## The starting design

The target was a bacterial polymerase beta nucleotidyltransferase domain-containing protein, possibly a single domain of it, and the binder was a 71-residue minibinder.

Target sequence: MPPQPHHPVDLLPHHLQEVLQILARHVPNIEVRAFGSRVKGTAKPYSDLDLALMTTQPLPLAQEAALKEAFDEASLPFKVDVLDWASTAPAFRQLIAQDGVCLRAASAP

Starting binder sequence: NLSMTQRIIYFLYEYVVIIGENMIDAVGKELARVREAGNDPEKAKALEEEIKRLRKKKRRLKIMLRRMFAQ

Co-folded model of the target and the binder:
Amino acid sequence: MPPQPHHPVDLLPHHLQEVLQILARHVPNIEVRAFGSRVKGTAKPYSDLDLALMTTQPLPLAQEAALKEAFDEASLPFKVDVLDWASTAPAFRQLIAQDGVCLRAASAP
Amino acid sequence: NLSMTQRIIYFLYEYVVIIGENMIDAVGKELARVREAGNDPEKAKALEEEIKRLRKKKRRLKIMLRRMFAQ
């Protein structure tokens, strides 16, 4: 599979840092990809940040709830829409894979 | 890979996202103006509720369209 081009995610630096810190705290071993308007160049200030957690099995419900709550408590001017890859229909996965950009790599050994 | 039906559903998904975000952005800009003026807290509250309603509607439509891919 050819490498995908590197696309900047449309986020202010301090918003990106907060998102990365939350992801590192709650899902450190899972690659996270951004998709949607913030990677397509069509984002507005209130646009959602669309994230796909690149899971191979569904995220435990408690962990998913804690992650979503952390984003809701954050001082971000937008909502973070979190999608569990393992629970996503294969056809929709293909669409995300076309447009998605790595926001945070999984922690590697 | 995608059927014609799946391509139509994806177009509708993108359309819902774009239209929903534009509507929320417009209301959010009006809310910012009302808050800056500081003289109409009831209008500010109404605009906050409208944003919540629009976000909820957008989320429900996004979920429905994602589920249609599974069928």
């Amino acid at each position: 599979m050819p490498p995908q081009p590197h696309h900047p995610v449309d986020l202010l630096p301090h918003h990106l840092q907060e998102v990365l810190q939350i992801l590192a705290r709650h899902v450190p071993n899972i690659e996270v990809r951004a998709f949607g308007s913030r990677v397509k160049g069509t984002a507005k200030p209130y646009s959602d940040l669309d994230l796909a957690l690149m899971t191979t099995q569904p995220l435990p419900l408690a962990q998913e709830a804690a992650l979503k709550e952390a984003f809701d408590e954050a001082s971000l001017p937008f909502k973070v829409d979190v999608l569990d890859w393992a629970s996503t229909a294969p056809a929709f996965r293909q669409l995300i894979a076309q447009d998605g950009v790595c926001l945070r790599a999984a922690s590697a050994p | 890979n995608l059927s014609m039906t799946q391509r139509i559903i994806y177009f509708l998904y993108e359309y819902v996202v774009i239209i929903g975000e534009n509507m929320i952005d417009a209301v959010g800009k009006e809310l910012a103006r009302v808050r800056e003026a500081g003289n109409d807290p009831e209008k500010a509250k109404a605009l906050e509720e409208e944003i919540k309603r629009l976000r909820k509607k957008k989320r429900r439509l996004k979920i429905m369209l994602r589920r249609m891919f599974a069928q």

All structures and effects on binding were computed by a prediction model, and none was measured.

The starting design met the target with two helices. Along the first, binder Tyr10 hydrogen-bonded to target Lys40 and lay against Leu95, Tyr13 rested on target Phe92, and Glu14 formed a salt bridge with target Lys40. Further on, binder Glu21 hydrogen-bonded to target Ser37 and Ser47, while binder Ile24 and Asp25 leaned on target Tyr46 and Lys44, respectively.

On the second helix, binder Lys58, Lys62 and Arg66 faced an acidic patch formed by target Asp48, Asp50 and Asp81. Binder Phe69 covered a hydrophobic patch at target Ala91, Phe92 and Leu95. Each candidate carried one replacement in the parent, meaning the best design at that point.

## Candidate 1: N1L

Leucine replaced binder Asn1, a loop residue that grazed target Gln94. The predicted verdict on N1L was essentially unchanged binding, and the parent stayed. The variant could not be placed reliably, but so marginal a contact probably left little to lose.

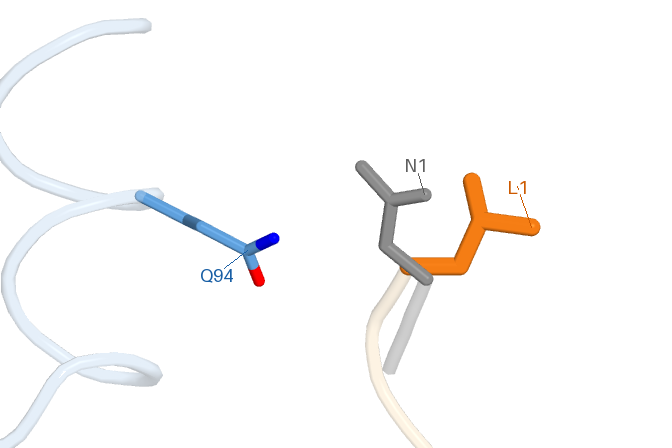
N1L is shown near target Gln94, with the old side chain gray, the new one orange and the target's residues blue. Each close-up shows one of several predicted models, with close polar atoms joined by dashes; the description keeps to bonds found in a majority of the models.

## Candidate 2: Y10E

Binder Tyr10, which contacted target Lys40 and Leu95 from the first helix, became glutamate. Once Y10E was introduced, the modelled binder was neither tighter nor weaker, and the replacement was not kept.

Glu10 formed a salt bridge with target Lys40 and still touched Leu95, but sat near the like charge of Asp99. Binder Gln6 and Arg66 gained contacts with target Gln94 and Ala89, respectively, while binder Phe69 left its hydrophobic patch. The gains and losses may have cancelled.

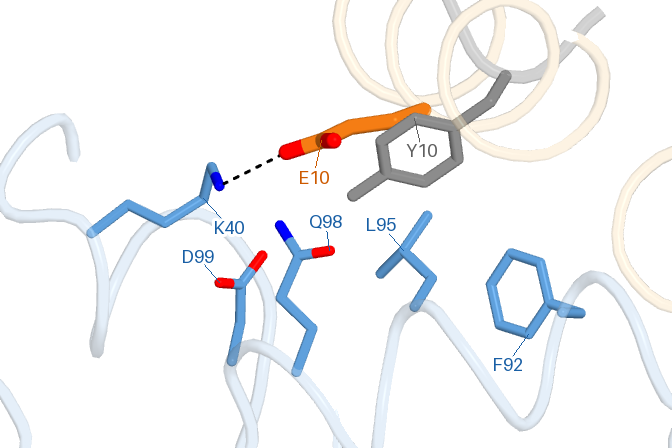
Y10E is shown with target Lys40, Phe92, Leu95, Gln98 and Asp99.

## Candidate 3: L2M

Methionine replaced binder Leu2, which rested on target Ala91 from the opening loop. The interaction made by the L2M variant was predicted to keep about the strength of the parent, which was retained. No dependable pose emerged, though one hydrophobic side chain could plausibly stand in for another of similar size.

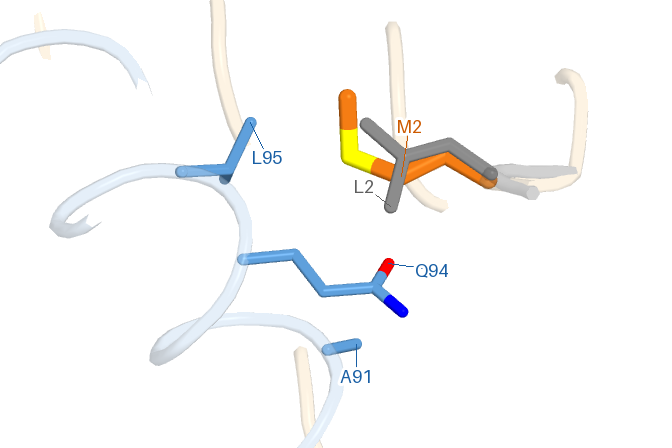
The L2M variant is laid onto the parent's pose beside target Ala91, Gln94 and Leu95.

## Candidate 4: F69M

Binder Phe69, lying against target Ala91, Phe92 and Leu95 near the end of the second helix, became methionine. With the binder carrying F69M, its affinity was expected to rise, and this candidate became the parent.

Met69 kept the contacts with target Ala91 and Phe92 but gave up Leu95. A flexible hydrophobic chain may have fitted this surface more comfortably than a rigid ring, even while touching less of it.

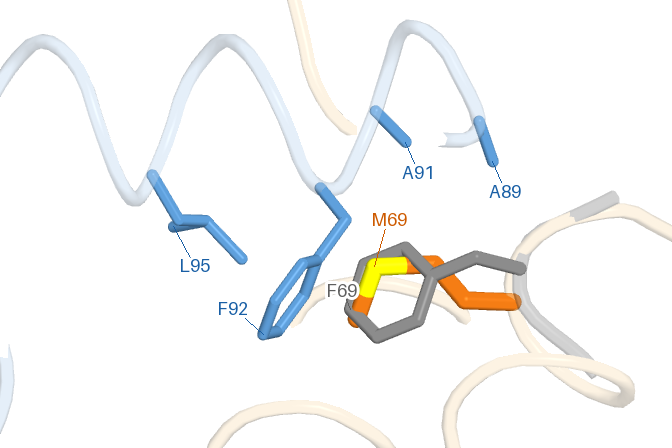
F69M is shown with target Ala89, Ala91, Phe92 and Leu95.

## Candidate 5: D25P

Proline replaced binder Asp25, a first-helix residue leaning on target Lys44. D25P left the binder's predicted hold on the target far looser than the parent's, and it was dropped. The variant's placement was uncertain. Proline lacks the backbone amide hydrogen that a helix relies on, so it probably distorted this stretch of the binding face.

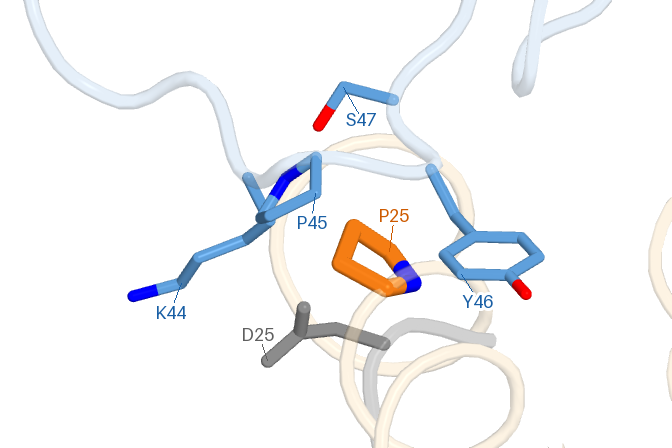
The D25P variant is laid onto the parent's pose beside target Lys44, Pro45, Tyr46 and Ser47.

## Candidate 6: K62G

Binder Lys62, which formed salt bridges from the second helix to target Asp48, Asp50 and Asp81, became glycine. K62G amounted to a large downgrade in computed binding, and the parent stayed. There was no trustworthy pose to inspect. Removing the positive charge likely left the aspartate cluster poorly compensated, and glycine may also have loosened the helix.

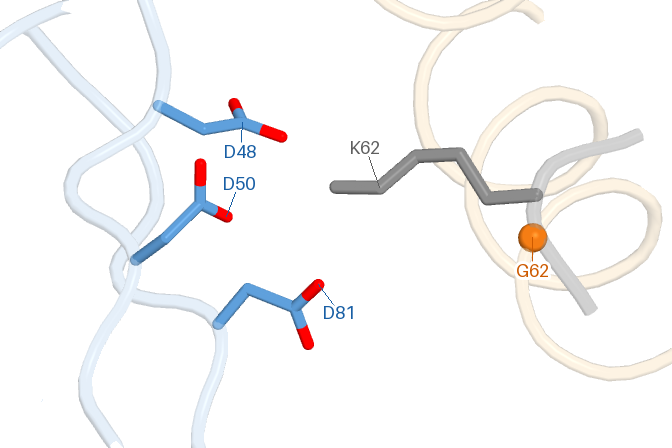
K62G is shown with target Asp48, Asp50 and Asp81.

## Candidate 7: Y10T

Threonine replaced binder Tyr10, which in this parent lay against target Phe92 and Leu95. The computed verdict on Y10T was about the same binding, so it was not carried forward.

Thr10 only brushed target Ala91 and Leu95, but binder Tyr13 and Glu14 now reached Leu95, perhaps making up for the missing ring. Elsewhere, binder Arg55 lost its packing against target Phe78 and Lys79, and binder Glu21 was no longer near the like charge of target Asp48.

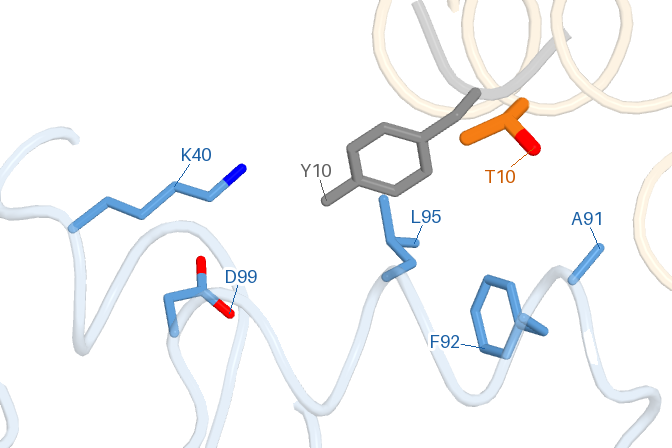
Y10T is shown with target Lys40, Ala91, Phe92, Leu95 and Asp99.

## Candidate 8: R66M

Binder Arg66, resting on target Leu83 and Phe92 from the second helix, became methionine. Once R66M was introduced, the design was predicted to be a weaker binder, and it was set aside. Its contacts could not be read with confidence. Methionine can pack but carries no charge, and arginine had paired with target Asp81 in the starting design, so lost electrostatic attraction was a plausible cause.

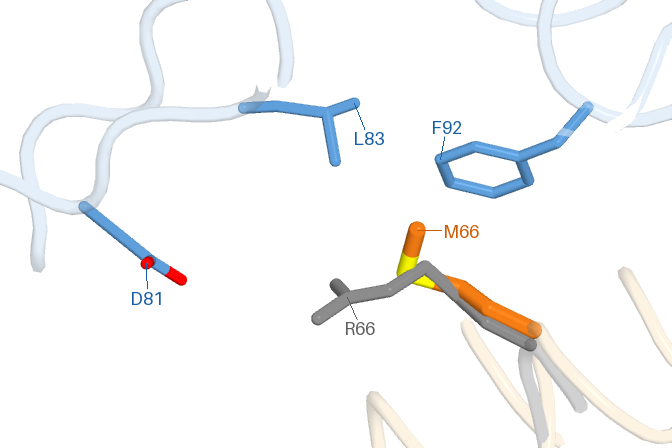
R66M is shown with target Asp81, Leu83 and Phe92.

## Candidate 9: N22K

Lysine replaced binder Asn22, which made glancing contact with target Lys44 from the first helix. The modelled interaction of the N22K variant lost strength against the parent, which was retained. The prediction did not settle on a pose, but a new positive charge beside target Lys44 could have been repulsive.

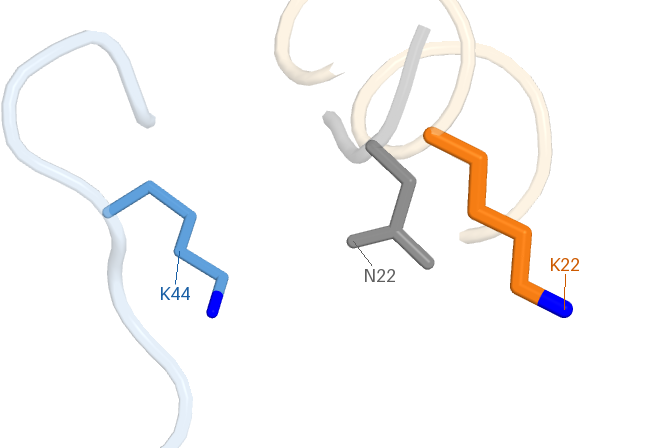
N22K is shown beside target Lys44.

## Candidate 10: Y13A

Binder Tyr13, set against target Phe92 from the first helix, became alanine. With Y13A in the binder, affinity was expected to fall sharply, and the replacement was dropped. No reliable arrangement was obtained. Alanine's methyl group was probably much too small to supply the aromatic packing that tyrosine had provided.

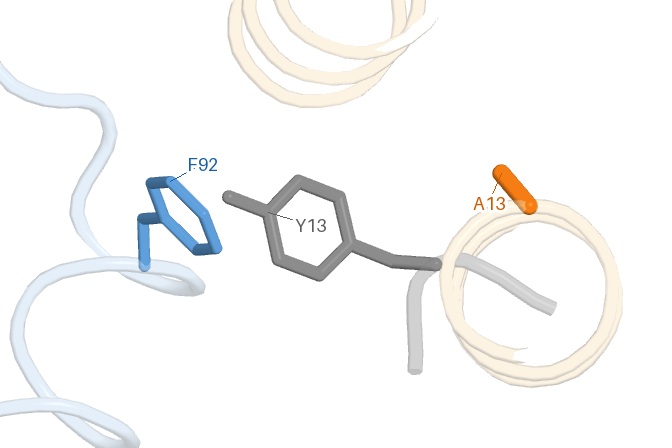
Y13A is shown beside target Phe92.

## Candidate 11: R35M

Methionine replaced binder Arg35, a first-helix residue that only just reached target Tyr46. R35M left the computed hold on the target much as it was, and the parent stayed. Met35 made no lasting target contact, which suggested that this position lay outside the working interface.

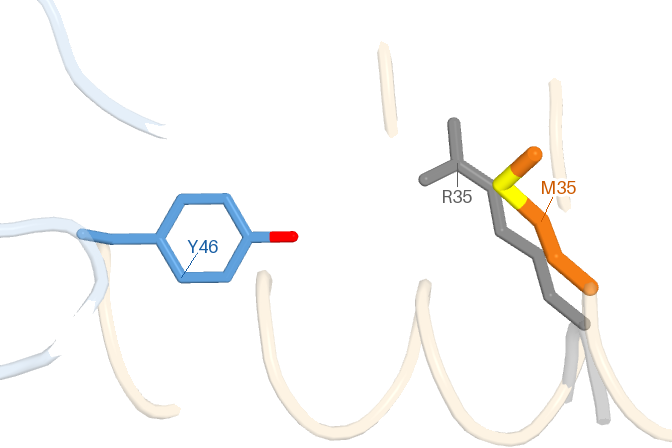
R35M is shown near target Tyr46.

## Candidate 12: I24F

Binder Ile24, nestled against target Tyr46 from the first helix, became phenylalanine. I24F counted as a downgrade to predicted binding and was not kept. The variant lacked a well-defined pose. An aromatic ring can pair well with tyrosine, but here it may have been too bulky for the space isoleucine filled.

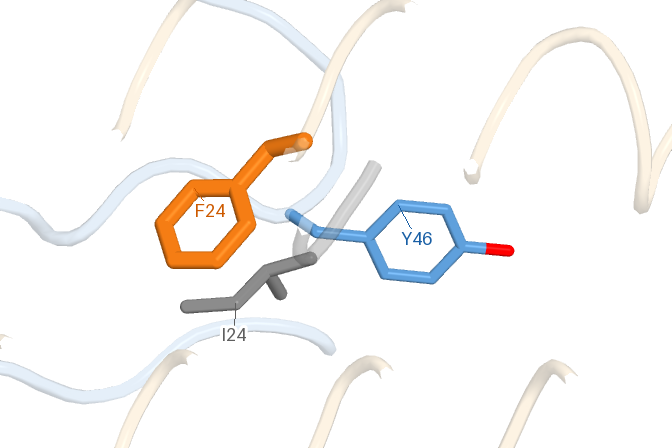
I24F is shown beside target Tyr46.

## Candidate 13: R55E

Glutamate replaced binder Arg55 on the second helix. The arginine had hydrogen-bonded to the backbone of target Tyr46 and lain along Phe78 and Lys79. The predicted verdict on R55E was roughly unchanged binding, and the parent stayed.

Glu55 kept only the packing against target Lys79. That even a charge reversal was tolerated suggested that arginine's other contacts brought little net benefit.

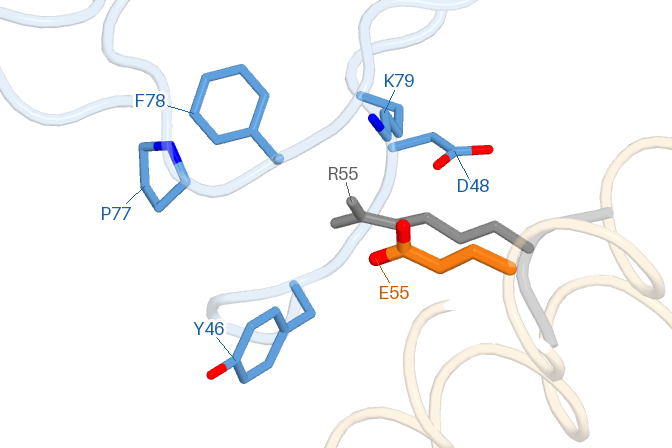
R55E is shown with target Tyr46, Asp48, Pro77, Phe78 and Lys79.

## Candidate 14: R55Q

Binder Arg55, still contacting target Tyr46, Phe78 and Lys79, next became glutamine. Once R55Q was introduced, the modelled binder became tighter, and this candidate, which also carried F69M, became the parent.

Like glutamate, Gln55 retained only the contact with target Lys79, so contacts alone did not explain the gain. A neutral amide may have suited a spot near both target Lys79 and Asp48 better than either charge did.

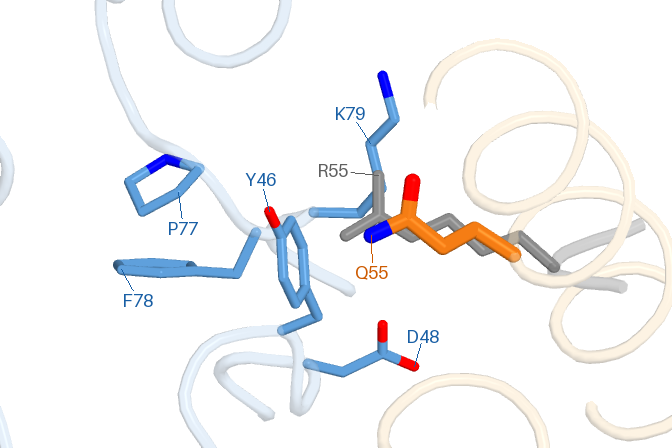
R55Q is shown with target Tyr46, Asp48, Pro77, Phe78 and Lys79.

## Candidate 15: I24F

Phenylalanine again replaced binder Ile24, which still rested on target Tyr46 in the parent carrying Gln55. The interaction made by this I24F variant was predicted to lose a great deal of strength, and it was set aside. Its pose was again unresolved. A loss in both backgrounds supported the inference that the ring fitted this site poorly.

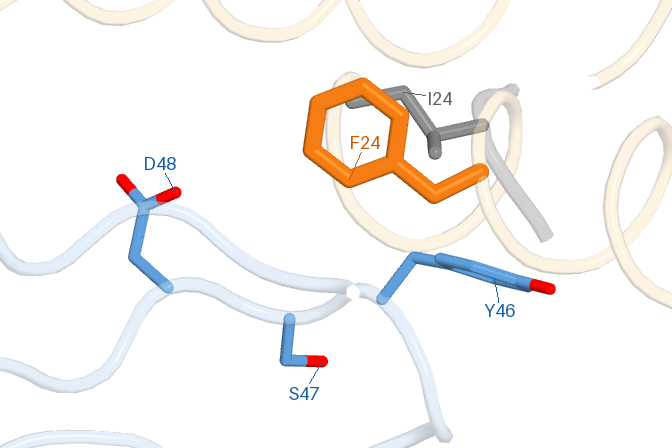
I24F is shown with target Tyr46, Ser47 and Asp48.

## Candidate 16: E21D

Binder Glu21, hydrogen-bonded from the first helix to target Ser37 and Ser47, became aspartate. With the binder carrying E21D, its affinity was expected to rise greatly, and this candidate became the parent.

Asp21 kept the hydrogen bond and packing with target Ser47 but no longer bonded to Ser37, while binder Arg59 gained packing against target Asp81. Aspartate carries the same charge on a chain one carbon shorter, which may have let the helices seat more closely.

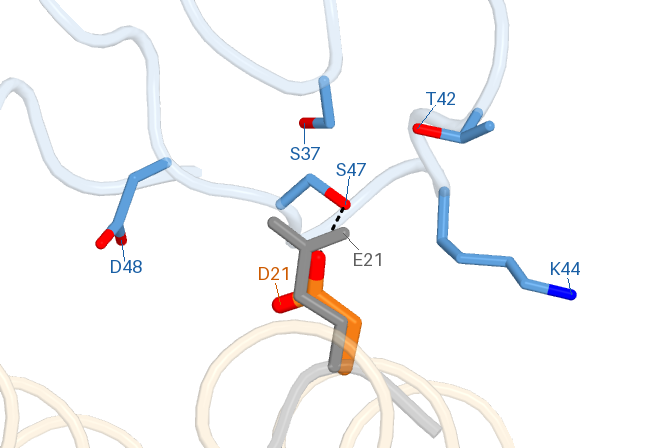
E21D is shown with target Ser37, Thr42, Lys44, Ser47 and Asp48.

## Candidate 17: N22S

Serine replaced binder Asn22, which still skimmed target Lys44. N22S left the predicted hold about where the parent had it and was not kept. Ser22 had no persistent target contact, and binder Arg59 lost its packing against target Asp81. Taken with N22K, this suggested that the position accepted a small neutral residue more readily than a long positive one.

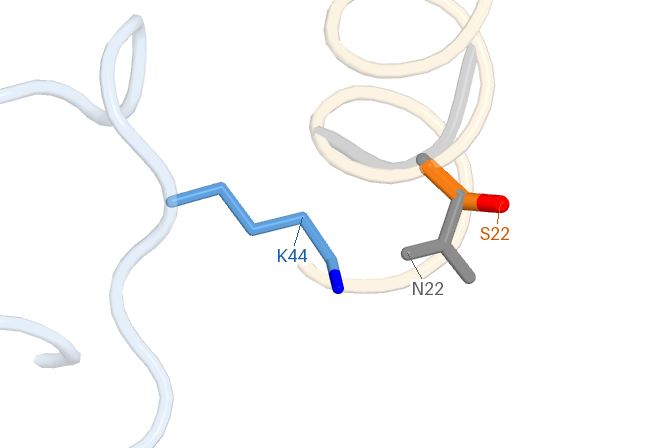
N22S is shown near target Lys44.

## Candidate 18: R59M

Binder Arg59, a second-helix residue that lay against target Asp81 and formed a salt bridge with it, became methionine. R59M amounted to an upgrade in computed binding and was carried forward.

Met59 kept the packing without the salt bridge, and binder Gln55 gained a hydrogen bond to the backbone of target Pro77. With binder Lys62 and Arg66 also able to pair with target Asp81, the charge at position 59 may have been redundant.

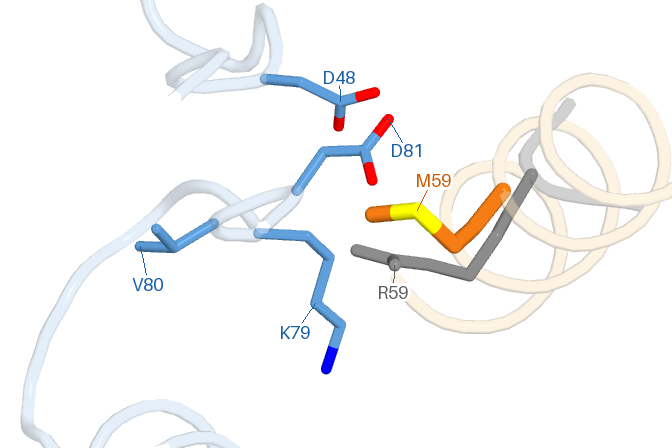
R59M is shown with target Asp48, Lys79, Val80 and Asp81.

## The final design

The best design of the series combined F69M, R55Q, E21D and R59M. Its predicted binding was far better than the starting design's, and its interface was modelled with confidence.

Final binder sequence: NLSMTQRIIYFLYEYVVIIGDNMIDAVGKELARVREAGNDPEKAKALEEEIKRLQKKKMRLKIMLRRMMAQ

In this model, binder Gln55 hydrogen-bonded to the backbones of target Tyr46 and Pro77, and binder Ile51 joined Ile24 against target Tyr46. Binder Met69 now rested only on target Ala91.

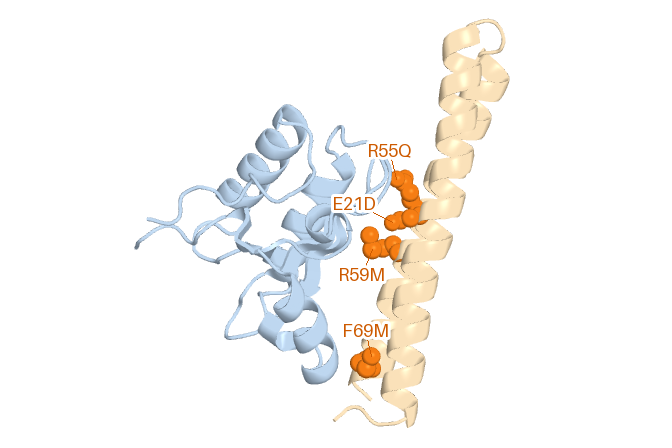
The whole final complex is shown with the target pale blue, the binder pale orange and the side chains that differ from the start as orange spheres.

## What this target wants from a binder

The predictions favored positive side chains at binder positions 62 and 66, facing the target's acidic patch of Asp48, Asp50 and Asp81. Binder Lys58 also paired there but was never varied. They favored an aromatic ring at binder position 13 against target Phe92, and a compact hydrophobic residue at 24 against target Tyr46.

Around these anchors, the preferred binder residues were a short acid at 21 beside target Ser47, a neutral amide at 55, and flexible methionines at 59 and 69. Positions 1, 2, 10 and 35 tolerated the replacements tried without benefiting from them.

The binder changes to avoid, by these predictions, were proline at 25, phenylalanine at 24, lysine at 22, and removal of the ring at 13 or the basic side chains at 62 and 66.